# Tuning a minibinder against a propionyl-CoA carboxylase beta chain

The target is a probable propionyl-CoA carboxylase beta chain 5 from Actinomycetes, possibly just one domain of it. Its site combines strands, helices and loops.

Target sequence: MSHDLTTTAGKIADFRDRQARAEQPSGPEAIEKQHARGKNTARERIDMLLDEDSFVEFDALAVHRSTAFGMEKKKPLGDGVVSGYGTVDGRLVAIYSQEFSVYGGSLSQVNGEKIVKVQEFALRNGCPMVGINDGGGARIQEGVASLAMFADIFRNNVHSSGVVPQISLIMGRAPAGRPTPPPSPTTS

The binder has 63 residues, forming a strand, an acidic loop and two helices.

Starting sequence: MFHLVADLDDDDDDDDVERLFLEAARLFIRELIDLGEFDPEDFAELRALFFRIFREVYEELSR

Every structure and binding effect here is computed by modelling, not measured. Each round makes substitutions in the baseline, the best binder so far.

## Round 1

The starting binder has no reliable placement, so its strand residue Leu4 and helix residue Leu22 have no known partners. Do Leu4 to His and Leu22 to Tyr make it a weaker binder?

Yes, it is predicted to be weaker, and the baseline stays. The variant cannot be placed reliably either, so contacts offer no explanation.

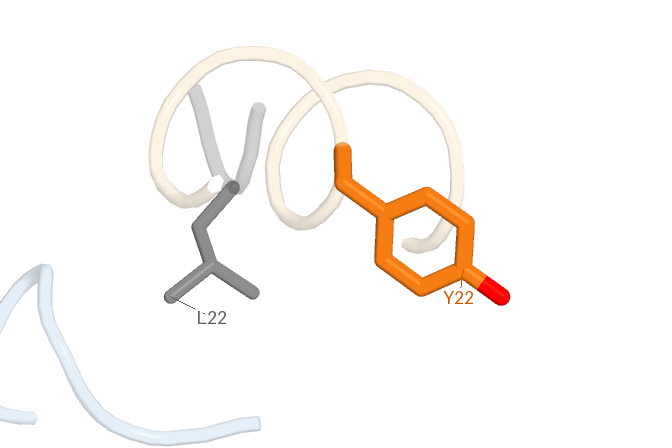
Leu22 to Tyr, with the old binder overlaid on the new pose, old side chain gray and new orange; target residues, blue in close-ups, are too distant to appear. Only one of the repeated predictions is pictured each time, with dashes for its possible hydrogen bonds; a bond that most other predictions lack is treated as absent in the text.

## Round 2

Binder Ile33, in the first helix, likewise has no known partners. Does Ile33 to Phe cost any binding?

No, it gains predicted binding and becomes the baseline. The binder now has a credible pose, with Phe33 against target Arg91, Val93 and Pro128. The larger ring probably anchors the helix by covering this patch.

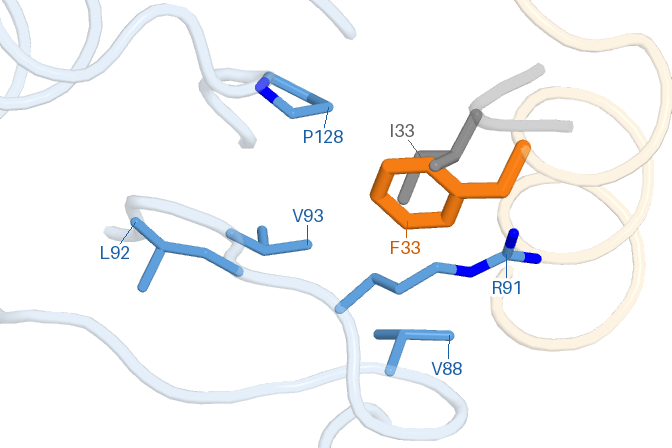
Ile33 to Phe, with target Val88, Arg91, Leu92, Val93 and Pro128.

## Round 3

Binder Met1 rests on target Gln166 and Ser168, and Phe2 forms backbone hydrogen bonds with both. With Met1 to Gly and Phe2 to Met, is the complex more or less stable?

More stable, as modelled, and both carry forward. Gly1 grazes target Ser161, while Met2 lies against Gly162, Val164 and Pro165 and still pairs with Gln166. The pose shifts: binder Leu4 trades its backbone partner, target Ile170, for Gln166, and binder Ala6 pairs with Ser168. This new strand alignment may explain the gain, though neither substitution can be credited alone.

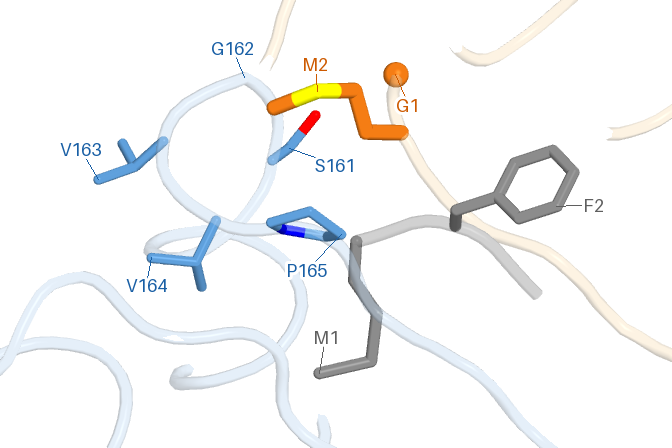
Met1 to Gly and Phe2 to Met, with the old binder overlaid on the new pose, beside target Ser161 through Pro165.

## Round 4

Binder Phe21 contacts target Leu169 and Met171, while Glu59, in the second helix, has no lasting partner. Would you keep or drop Phe21 to Leu with Glu59 to Asn?

Drop it; predicted binding suffers. Leu21 reaches only Met171, Asn59 stays unengaged, and binder Arg19 loses target Met48. Poorer hydrophobic filling at position 21 is plausible, but the pairing leaves that uncertain.

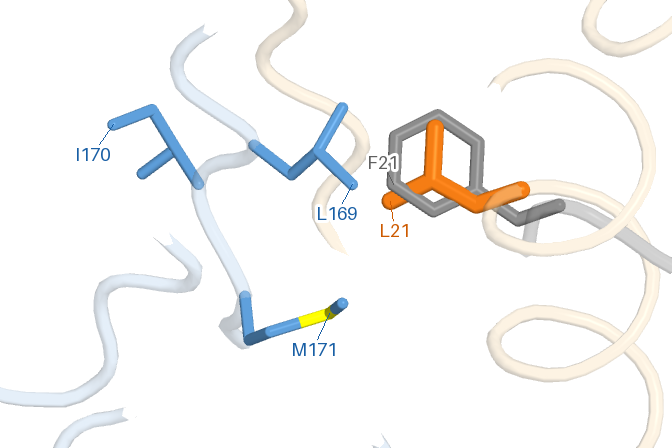
Phe21 to Leu, with target Leu169, Ile170 and Met171.

## Round 5

Binder Glu18 forms a salt bridge with target Arg45, hydrogen-bonds to Asn40, and touches Lys39 and Met171. Binder Leu32 sits against target Pro165. Do Glu18 to Leu and Leu32 to Phe weaken binding?

Yes, the prediction is far weaker, and the baseline stays. No dependable pose remains. Leucine cannot supply the acid's polar bonds, although crowding by Phe32 could also contribute.

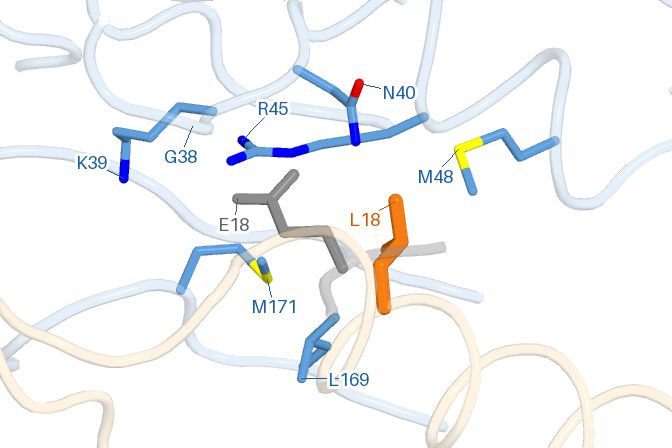
Glu18 to Leu, with target residues including Lys39, Asn40, Arg45 and Met171.

## Round 6

Binder Leu8 pairs its backbone with target Ile170 and Gly172 and touches Met171; Glu18 engages target Lys39, Asn40, Arg45 and Met171. Do Leu8 to Ile and Glu18 to Asp cost anything?

Yes, predicted binding is lost, so neither stays. Ile8 loses the Gly172 bond. Asp18 keeps the salt bridge and Asn40 bonds but misses Lys39, and binder Arg19 leaves target Met48. The shorter acid may fit less comfortably.

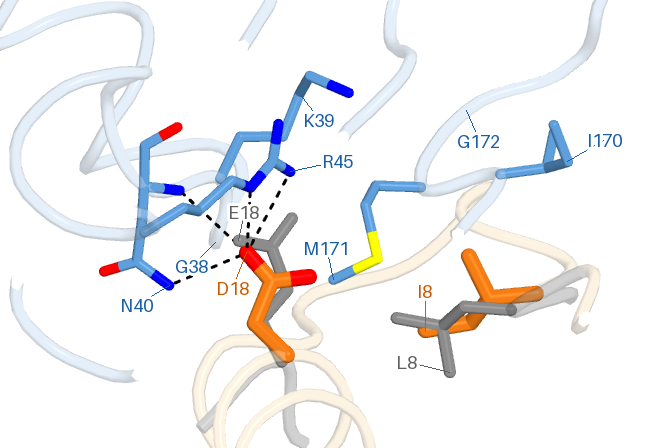
Glu18 to Asp and Leu8 to Ile, with target residues including Asn40, Arg45, Ile170 and Gly172.

## Round 7

Binder Glu18 holds its polar links to target Asn40 and Arg45. With Glu18 to Trp alone, is the complex more or less stable?

Far less stable in the prediction, so glutamate stays. Trp18 touches only target Met171. A bulky, neutral ring apparently cannot make up for the lost salt bridge and hydrogen bonds.

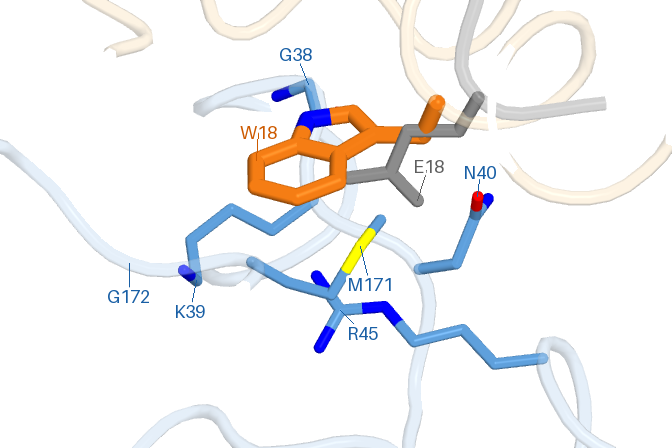
Glu18 to Trp, with target residues including Lys39, Asn40, Arg45 and Met171.

## Round 8

Binder Phe21 covers target Leu169 and Met171, and Leu22 meets target Arg45, Met48 and Met171. Would you keep or drop Phe21 to Met with Leu22 to Tyr?

Drop it; expected binding suffers badly. Met21 loses Leu169, while Tyr22 adds Leu49 and Leu169 to its contacts. However, binder Glu18 loses target Lys39 and the Asn40 backbone, and binder Phe33 loses target Val93. The pair may unseat the helix, disturbing its anchors.

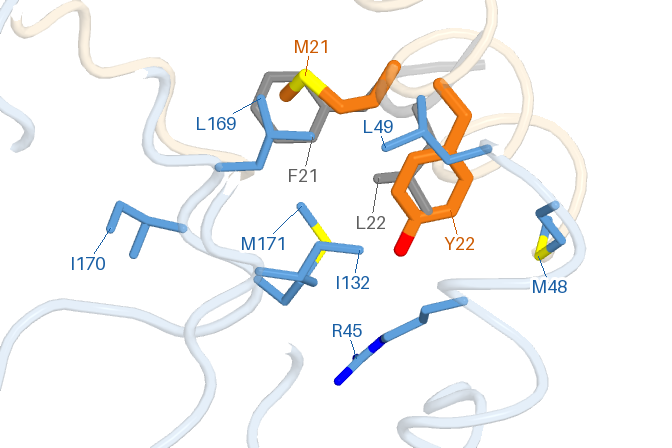
Leu22 to Tyr and Phe21 to Met, with target residues including Arg45, Met48, Leu49, Leu169 and Met171.

## Round 9

Binder Met2 lies against target Gly162, Val164 and Pro165 and pairs with Gln166; Leu8 pairs with target Ile170 and Gly172. Do Met2 to His and Leu8 to Ile make a weaker binder?

Yes, weaker as computed, and the baseline stands. His2 hydrogen-bonds to target Ser161 and Gly162 but gives up Val164, Pro165 and the Gln166 pairing. Ile8 again loses Gly172. The strand may be loosening at its ends.

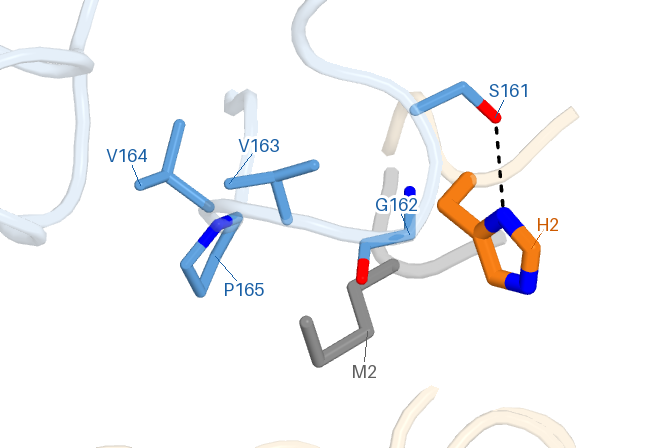
Met2 to His, with target Ser161 through Pro165.

## Round 10

Binder Asp11, in the acidic loop, has no consistent target partner. Does Asp11 to Glu cost anything?

No cost; predicted binding roughly holds, and the baseline is unchanged. Glu11 only brushes target Arg178, probably too lightly to matter.

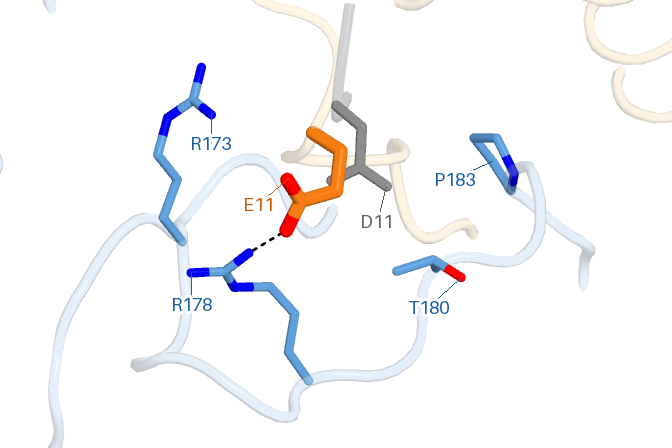
Asp11 to Glu, with target Arg173, Arg178, Thr180 and Pro183.

## Round 11

Binder Arg26 forms salt bridges with target Asp51 and Asp89, bonds to the Leu49 backbone and touches Val88. Phe33 covers target Arg91, Val93 and Pro128. With Arg26 to Met and Phe33 to Ile, is the complex more or less stable?

Far less stable by prediction, so both are discarded. The binder has no trustworthy placement. The pair removes a positive charge and undoes round 2, and either could be responsible.

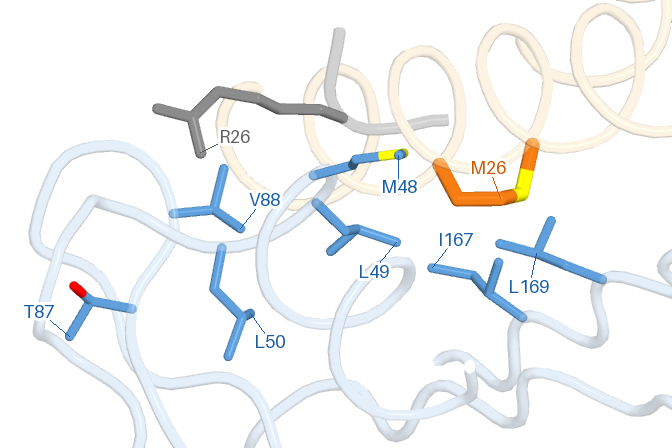
Arg26 to Met, with the variant overlaid on the earlier pose, near target residues including Leu49, Val88 and Ile167.

## Round 12

Binder Leu8 pairs with target Ile170 and Gly172 and touches Met171. Would you keep or drop Leu8 to Ile on its own?

Either way; predicted binding hardly shifts, and Leu8 stays. Ile8 retains Ile170 and Met171 but loses Gly172. Elsewhere, binder Asp13 gains target Arg37, while binder Asp34 loses its salt bridge to target Arg91. This tolerance suggests that Asp18 and His2 drive the losses in rounds 6 and 9.

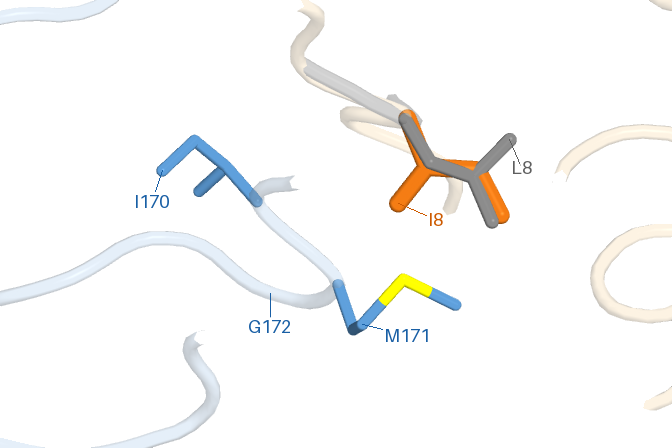
Leu8 to Ile, with target Ile170, Met171 and Gly172.

## Round 13

Binder Glu18 sits among target Lys39, Asn40, Arg45 and Met171. Does Glu18 to Met make a weaker binder?

Yes, far weaker in the model, so it is set aside. No convincing pose emerges. Methionine has similar reach but no charge, which points to the acid group as the important feature.

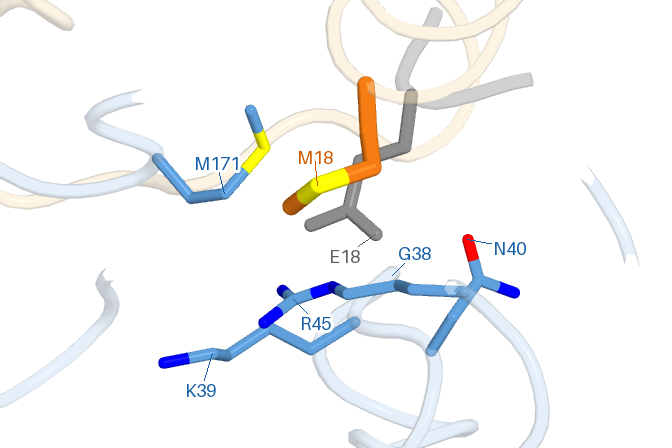
Glu18 to Met, with target Gly38, Lys39, Asn40, Arg45 and Met171.

## Round 14

Binder Arg26 bridges target Asp51 and Asp89, whereas Glu59 has no regular partner. Do Arg26 to Ala and Glu59 to Pro cost any binding?

Yes, a great deal of predicted binding is lost, and the baseline stays. The pose becomes uncertain. Alanine cannot form the salt bridges, but proline may also disrupt the second helix, so the cause is unresolved.

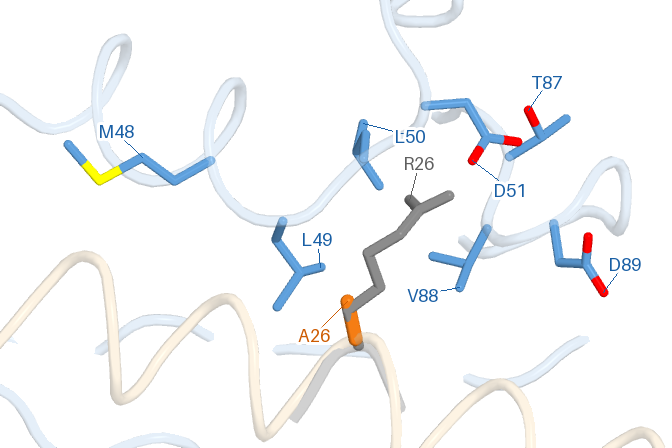
Arg26 to Ala, with target residues including Leu49, Asp51, Val88 and Asp89.

## Round 15

Binder Asp7, on the strand, rests against target Ile170. With Asp7 to Gln, is the complex more or less stable?

More stable, as computed, and this becomes the baseline. Gln7 keeps that contact, and binder Ile29 gains target Leu49. The contacts explain little, though a longer, neutral side chain may suit hydrophobic Ile170 better.

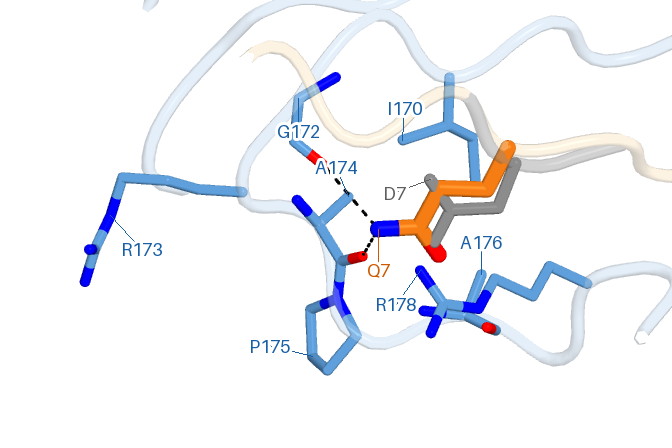
Asp7 to Gln, with target residues including Ile170, Gly172 and Arg173.

## Round 16

In the binder's loop, Asp13 forms a backbone bond with target Gly38, which Asp14 only skims. Would you keep or drop Asp13 to Leu with Asp14 to Glu?

Keep it; predicted binding improves. Leu13 bonds through its backbone to target Arg37 and nestles against Gly38 and Lys39, while Glu14 still skims Gly38. Binder Asp12 gains a salt bridge with Arg37, and the backbone of binder Asp10 bonds to Lys39. The loop seems better seated, though the credit cannot be divided.

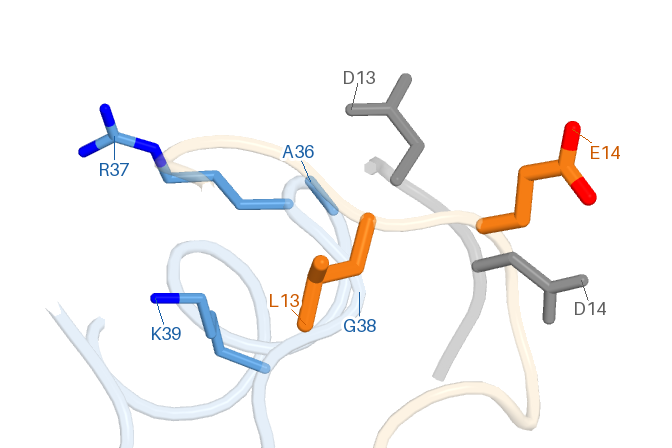
Asp13 to Leu and Asp14 to Glu, with target Ala36 through Lys39.

## What does this target want from a binder?

The best design comes from round 16 and carries Gly1, Met2, Gln7, Leu13, Glu14 and Phe33. It has a confidently modelled interface and is predicted to bind far better than the start.

Final sequence: GMHLVAQLDDDDLEDDVERLFLEAARLFIRELFDLGEFDPEDFAELRALFFRIFREVYEELSR

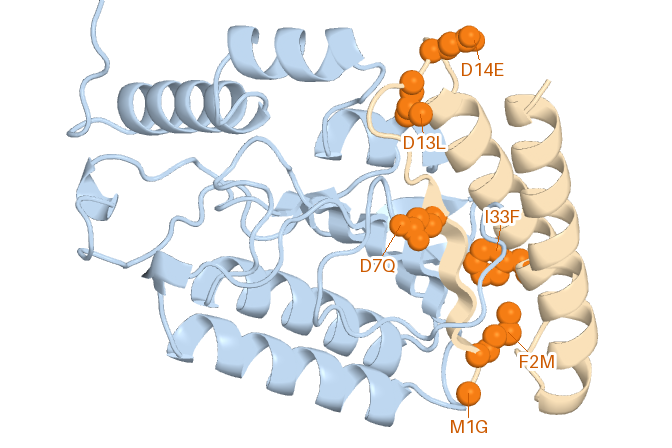
The whole final complex, with the target pale blue, the binder pale orange and side chains that differ from the start as orange spheres.

The predictions favor a strand whose positions 2, 4, 6 and 8 pair with the target backbone from Gln166 to Gly172. Methionine appears preferable to histidine at 2, glutamine beats aspartate at 7, and leucine or isoleucine serves at 8. In the binder's loop, they favor Leu13 with Glu14, leaving Asp12 to meet target Arg37.

Along the first helix, the predictions favor charged anchors around a hydrophobic face. Binder position 18 wants glutamate for target Asn40 and Arg45, and 33 wants phenylalanine over target Arg91, Val93 and Pro128. Arginine at 26, facing target Asp51 and Asp89, also looks worth keeping, as do Phe21, Leu22 and Leu32, although these are only ever changed in pairs.

The clearest thing to avoid is an uncharged, hydrophobic side chain at 18. Be wary, too, of trading an anchor's salt bridges or the strand's pairing for new contacts nearby, since such designs fare worse in the predictions.